Engineer: The target is the addiction module toxin RelE from Bifidobacterium: MPSEVQPLRRVVTISAFDKDAKALKKKHVDLKRMIPAITAIMNRDKNLLNGKYRDHALTGDWKGYRELHVDGDWLLVYRIEGDTLTLVLTRTGSHDDLFTSRADRKTIRSYSTASRTSLGL

The starting design is a 63-residue minibinder: MKIYYFLVVAFKDDKFIGLEVIPVKTEEELRKKVKEAAKKYGEDEKAQLEMAEEQFEELEKSQ

The two are predicted to dock like this:
């Protein structure tokens, strides 16, 4: 039966995301600017995602992942696991950081089985 | 009335350490819960509230 899209309830990261966030922090990027984008994902807000955040599905080796634009050239790559209402934060950074230096097919395929760290309490 | 899910994010030692998912129905409830979560993680309450209020308005308008 059709059902309403439920808001997501959990957020997890993988080590690749944690390393990316640390690198951005060292460049003095204000990581709190991701919060409104993540909030829009959690609430399944299609209007904000399609408009402000230019959210879209990725293809090829990234099939099953989505990306949005936090601000300017700052990207957030993520995956939704609908059966557990879980947001998996996968990578973040500039286009060049994500797609030219770490676009190894084997590495990308490893993200789906990577160990996850739960955020929040 | 809709339930919105908001986040308060804590950052320590160059790492994301916490994310509190906050279900709210009203902006008043949001303000209360965001203050409590920001205090719990040692975050800037005023900055967190301003961001959350802006997000709430955006989510309400986009719905």
């Amino acid at each position: 039966m059709p059902s309403e899209v439920q808001p997501l309830r959990r957020v997890v990261t993988i080590s690749a995301f944690d390393k990316d966030a640390k690198a951005l922090k060292k460049k003095h990027v204000d990581l709190k600017r991701m919060i409104p984008a993540i909030t829009a994902i959690m609430n399944r807000d299609k209007n904000l995602l399609n408009g402000k955040y230019r959210d879209h599905a990725l293809t090829g080796d990234w099939k099953g992942y989505r990306e949005l634009h936090v601000d300017g050239d700052w990207l957030l790559v993520y995956r939704i696991e609908g059966d557990t209402l879980t947001l998996v934060l996968t990578r973040t950074g500039s286009h060049d950081d994500l797609f030219t230096s770490r676009a190894d097919r084997k590495t990308i395929r490893s993200y789906s089985t990577a160990s996850r760290t739960s955020l929040g309490l | 009335m809709k339930i919105y899910y908001f986040l308060v994010v804590a950052f320590k030692d160059d790492k994301f350490i916490g994310l509190e998912v906050i279900p709210v129905k009203t902006e008043e409830e949001l303000r209360k819960k965001v203050k409590e979560a920001a205090k719990k993680y040692g975050e800037d309450e005023k900055a967190q509230l301003e961001m959350a209020e802006e997000q709430f308005e955006e989510l309400e308008k986009s719905q």

What does the site look like?

Analyst: It spans the target's strand around Val11 and Thr13 and a helical surface where hydrophobic Leu31, Ile35 and Met42 lie among charged residues such as Lys32 and Lys52. The starting binder has no reliable placement on it. None of these binders has been made or assayed; all structures and outcomes are computed.

Engineer: What is the expected affinity change for the binder mutant with aspartate 14 to glutamate and leucine 59 to lysine?

Analyst: A decrease. A loop acid lengthens, and the second helix trades a hydrophobic side chain for a positive one. Neither version docks reliably, so contacts cannot explain it.

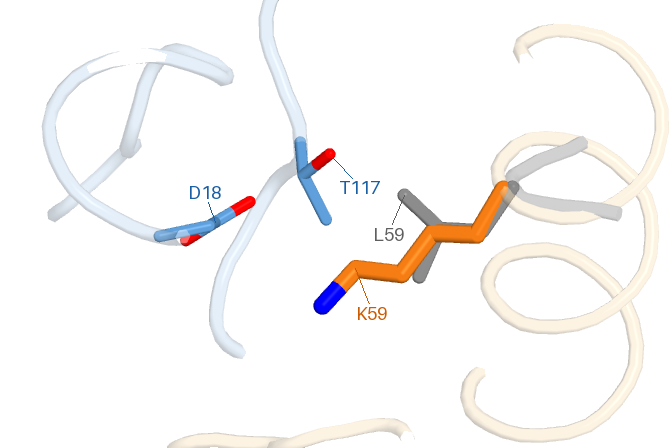
Leucine 59 to lysine near target Asp18 and Thr117, with the old binder overlaid on the new pose, the old side chain gray, the new orange and target residues blue. Only one of the repeated predictions is pictured each time, with dashes for its possible hydrogen bonds; the discussion ignores those that don't recur across predictions.

Engineer: Briefly, what is the expected effect of glutamate 20 to leucine?

Analyst: Diminished binding. The second strand loses a charge and gains a greasy side chain, with the pose still uncertain.

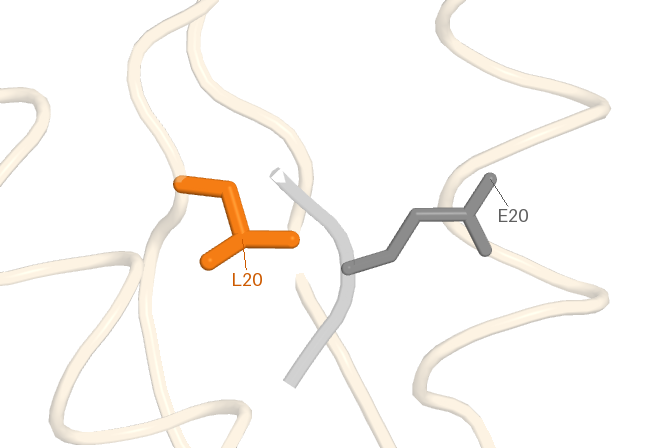
Glutamate 20 to leucine, with the old binder overlaid on the new pose.

Engineer: Is predicted binding better after tyrosine 4 to serine and lysine 40 to leucine?

Analyst: No, worse. The first strand loses an aromatic ring and the first helix a charge; either could be responsible.

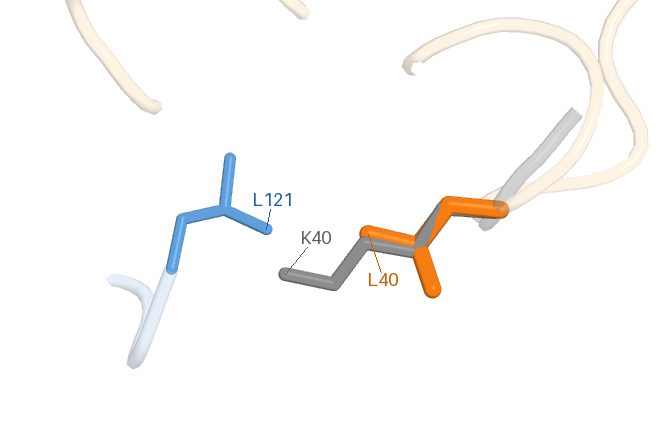
Lysine 40 to leucine, overlaid near target Leu121.

Engineer: Which direction does modelled binding move with leucine 7 to tyrosine and methionine 51 to phenylalanine?

Analyst: Downward. The first strand and second helix each take on a ring. The bulk may fit poorly, but no dependable pose confirms that.

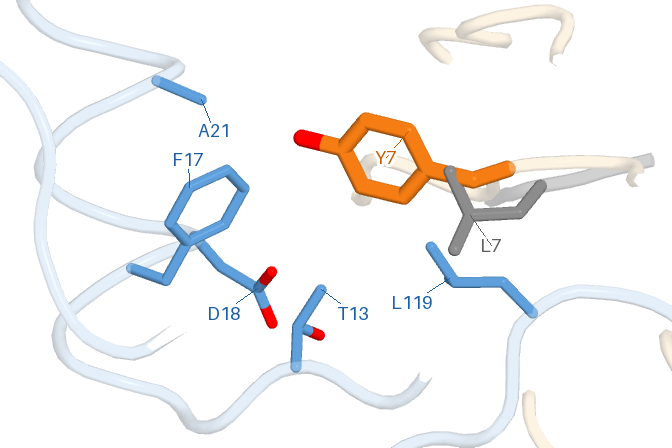
Leucine 7 to tyrosine, overlaid near target Thr13, Phe17 and Asp18.

Engineer: Tyrosine 4 to glutamine with glutamate 58 to isoleucine: gain, loss or wash?

Analyst: A predicted loss. Both mutants lacking the binder's Tyr4 fare worse, but this one also removes an acid from the second helix, so the cause stays open.

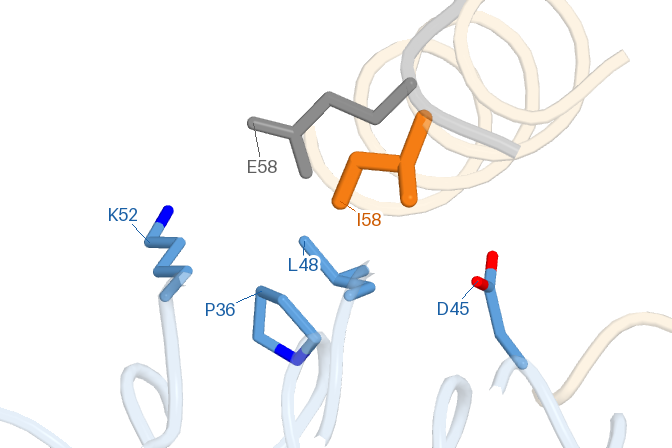
Glutamate 58 to isoleucine near target Pro36, Leu48 and Lys52.

Engineer: What affinity change is expected for aspartate 14 to serine?

Analyst: None to speak of. The loop's negative charge seems dispensable while the binder lacks a settled pose.

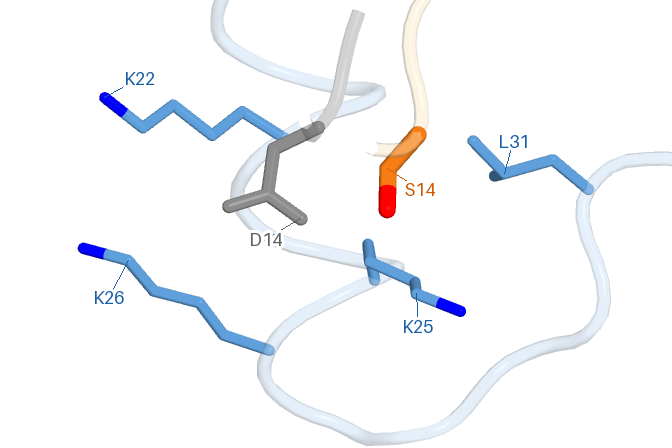
Aspartate 14 to serine near target Lys22, Lys25 and Lys26.

Engineer: What should aspartate 14 to asparagine with glutamine 55 to phenylalanine do?

Analyst: It is expected to diminish binding. Since serine removes the same loop charge harmlessly, suspicion falls on the ring replacing a polar amide in the second helix, though that replacement is not isolated.

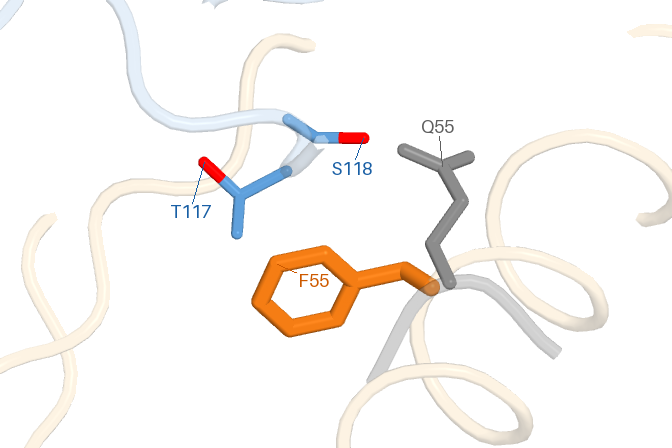
Glutamine 55 to phenylalanine, overlaid near target Thr117 and Ser118.

Engineer: Is predicted binding better after valine 8 to isoleucine?

Analyst: Not better; unchanged. This first-strand side chain grows by one carbon and stays branched and hydrophobic. Docking remains unresolved.

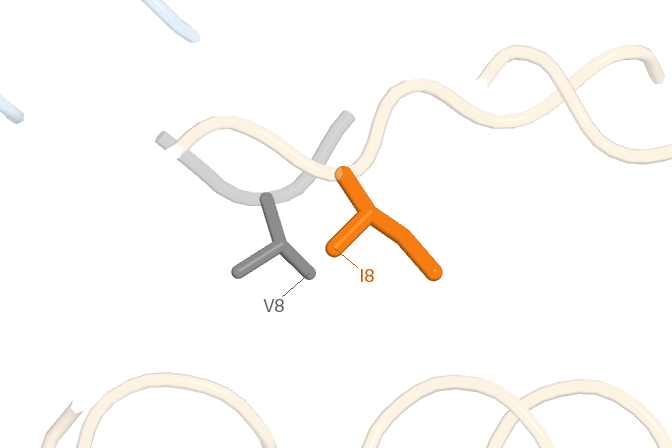
Valine 8 to isoleucine, with no target residue close enough to draw.

Engineer: Which way does computed binding move with tyrosine 41 to aspartate?

Analyst: Downward. A short acid replaces a large ring in the first helix, which might destabilize the binder's fold. There are no trustworthy contacts to consult.

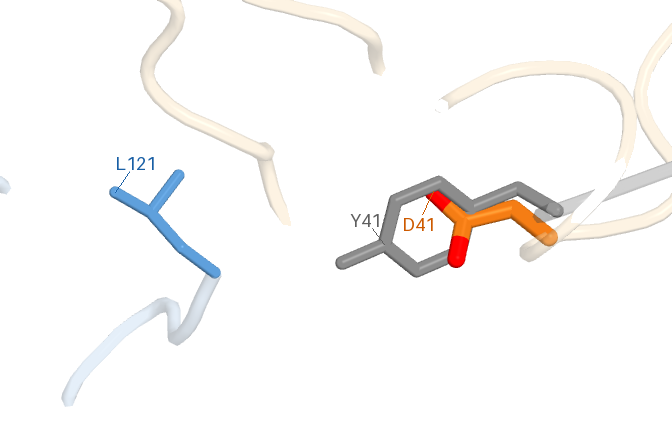
Tyrosine 41 to aspartate near target Leu121.

Engineer: Quick check on leucine 59 to tyrosine: gain, loss or wash?

Analyst: A modelled loss. A larger, partly polar ring may suit this second-helix position less than leucine does, although neither pose is secure.

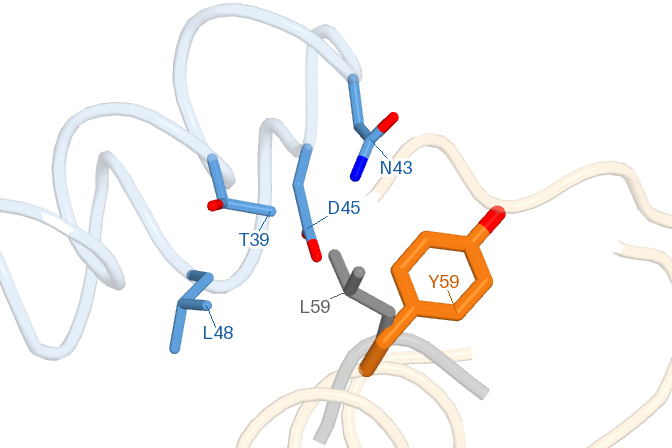
Leucine 59 to tyrosine near target Thr39, Asn43 and Asp45.

Engineer: And the expected affinity change for leucine 59 to asparagine?

Analyst: A decrease. Asparagine is near leucine's size but polar, so alongside the tyrosine result this suggests that both shape and hydrophobicity matter. The starting design is still the current lead.

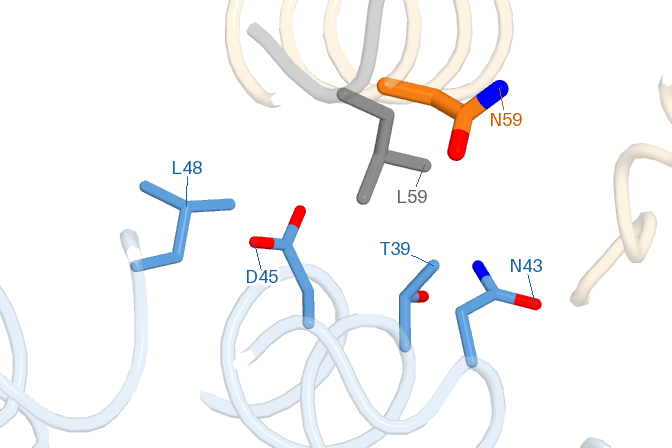
Leucine 59 to asparagine near target Thr39, Asn43 and Asp45.

Engineer: What is the expected effect of phenylalanine 6 to serine with valine 21 to glutamate?

Analyst: Weaker binding. Each strand loses a hydrophobic side chain, possibly loosening the fold or its binding face. The pose is too uncertain to tell.

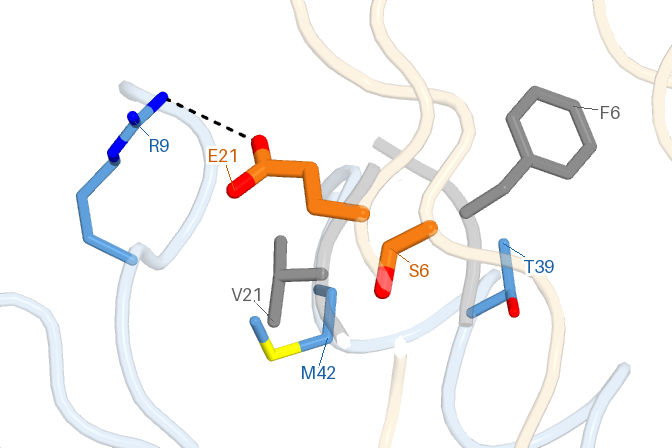
Phenylalanine 6 to serine and valine 21 to glutamate, with target Arg9, Thr39 and Met42.

Engineer: Is predicted binding better after phenylalanine 6 to isoleucine?

Analyst: Yes, far better, and this becomes the current lead. The binder now adopts a well-defined pose, yet its Ile6 makes no persistent target contact. The benefit is probably indirect: isoleucine favors strands and, unlike serine, stays hydrophobic, so it may help the binder's own packing.

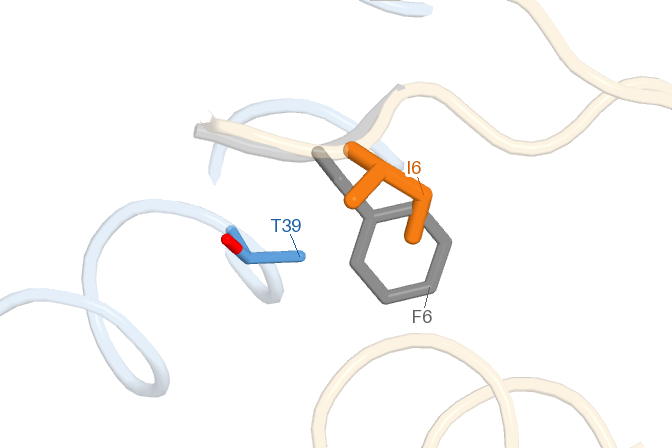
Phenylalanine 6 to isoleucine, with target Thr39.

Engineer: Which direction does modelled binding move with phenylalanine 16 to tryptophan and alanine 47 to glutamate?

Analyst: Upward, and both are carried forward. On the binder's second strand, Trp16 keeps phenylalanine's contacts with target Met34, Ile35 and Leu119, and its larger ring also reaches Ile38 in that hydrophobic patch. In the second helix, Glu47 forms a salt bridge with target Lys32, where alanine has no lasting contact. Either could supply the gain, which comes despite binder Leu7 leaving target Thr39.

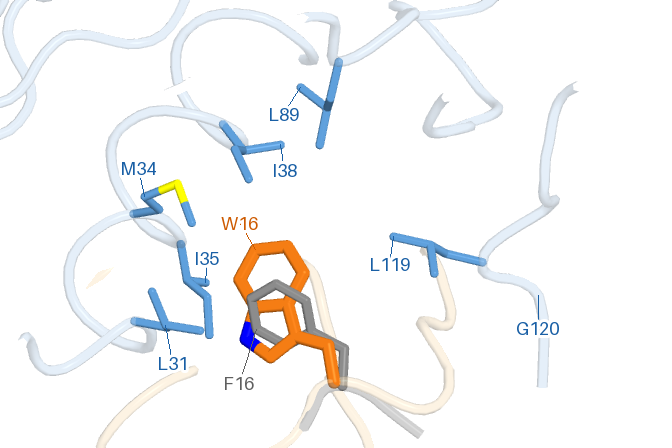
Phenylalanine 16 to tryptophan among target Met34, Ile35, Ile38 and Leu119.

Engineer: Glycine 18 to proline: gain, loss or wash?

Analyst: A predicted gain, and it joins the current lead. Glycine in the second strand only grazes target Leu119, Gly120 and Leu121, whereas proline rests against target Val11 and Thr13. Proline often disrupts strands, but here its ring offers packing surface and may stiffen the backbone.

The interface also shifts. Binder Leu7 picks up target Val11 and Met42, binder Trp16 exchanges target Leu119 for Leu89, and binder Leu59 loses target Asp45.

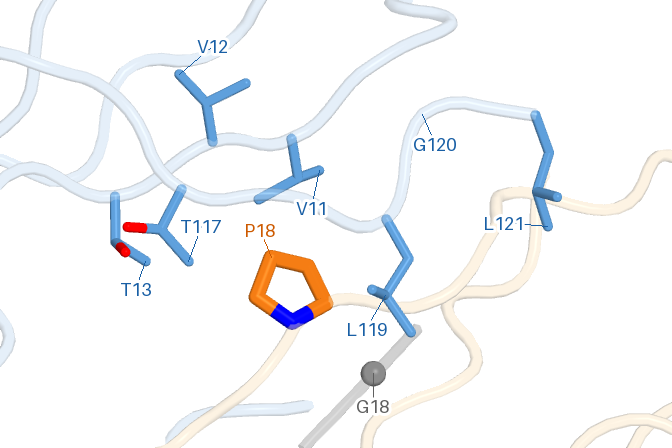
Glycine 18 to proline near target Val11, Thr13 and Leu119.

Engineer: What affinity change is expected for lysine 40 to leucine alone?

Analyst: None to speak of, so it is not kept. Neither side chain engages the target steadily from this first-helix position, which probably explains the indifference.

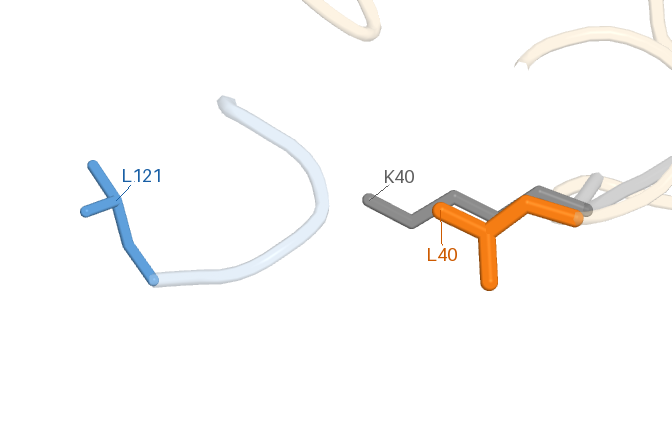
Lysine 40 to leucine, with target Leu121.

Engineer: In short, what should glutamate 58 to glutamine do?

Analyst: It is expected to have essentially no effect. The second helix gives up a salt bridge to target Lys52, but glutamine still lies against target Leu48 and Tyr53 and hydrogen-bonds to the latter. It also meets target Pro36 and hydrogen-bonds to its backbone, which may offset the loss. The current lead keeps glutamate.

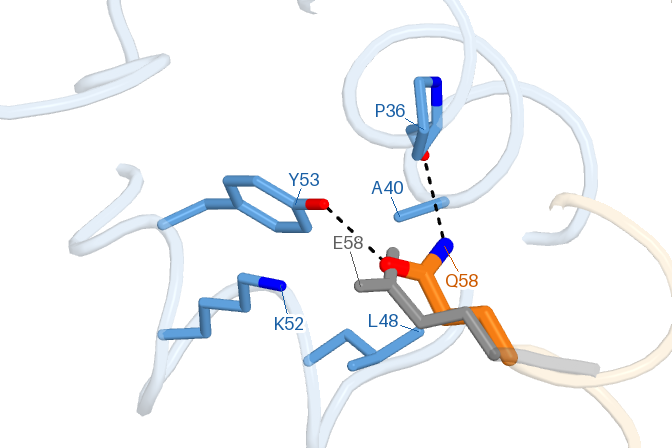
Glutamate 58 to glutamine among target Pro36, Leu48, Lys52 and Tyr53.

Engineer: Is predicted binding better after leucine 19 to phenylalanine and leucine 59 to tyrosine?

Analyst: No, far worse. On the second strand, either residue at 19 contacts target Leu119. But binder Leu59 nestles against target Thr39 and Asn43, while tyrosine only brushes Asn43 and Asp45. Binder Asp14 loses its salt bridge to target Lys25, and binder Glu58 its packing against target Tyr53, though binder Leu7 gains target Ile38. Tyrosine is the likelier culprit, since it also hurts the starting design alone, but phenylalanine may contribute.

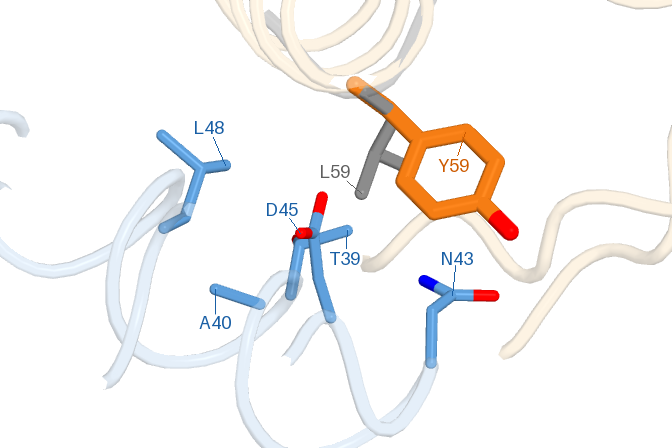
Leucine 59 to tyrosine near target Thr39, Asn43 and Asp45.

Engineer: Which design is best overall?

Analyst: The one combining phenylalanine 6 to isoleucine, phenylalanine 16 to tryptophan, glycine 18 to proline and alanine 47 to glutamate. It has a confidently modelled interface and is predicted to bind far better than the start: MKIYYILVVAFKDDKWIPLEVIPVKTEEELRKKVKEAAKKYGEDEKEQLEMAEEQFEELEKSQ

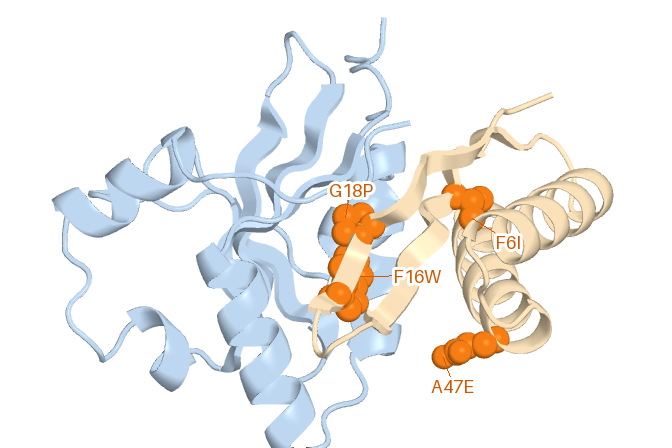
The whole final complex, with the target pale blue, the binder pale orange and side chains that differ from the start as orange spheres.

Engineer: What does this target want from a binder?

Analyst: The predictions favor a hydrophobic strand face. A large aromatic at binder position 16 covers target Phe17, Leu31, Met34, Ile35, Ile38 and Leu89, while compact Pro18 on the binder meets the target's strand. Binder Leu7, Val9, Phe11, Ile17, Leu19 and Val21 extend that surface, and Ile6 appears to support it indirectly.

On the binder's second helix, they favor hydrophobic Met51 against target Ile35, Gln55 hydrogen-bonding to target Thr39, glutamate or glutamine at 58, and leucine at 59. Polar contacts line the rim: binder Tyr5 with target Arg9, binder Asp14 with target Lys25, and binder Ser62 and Gln63 with target Asp45. The case for binder Glu47 is less certain, as its salt bridge is not among the final design's contacts.

The predictions disfavor phenylalanine at binder position 6 and bulky or polar replacements at 59. Leucine at 20 and aspartate at 41 also look worth avoiding, though that evidence comes only from the unsettled starting design.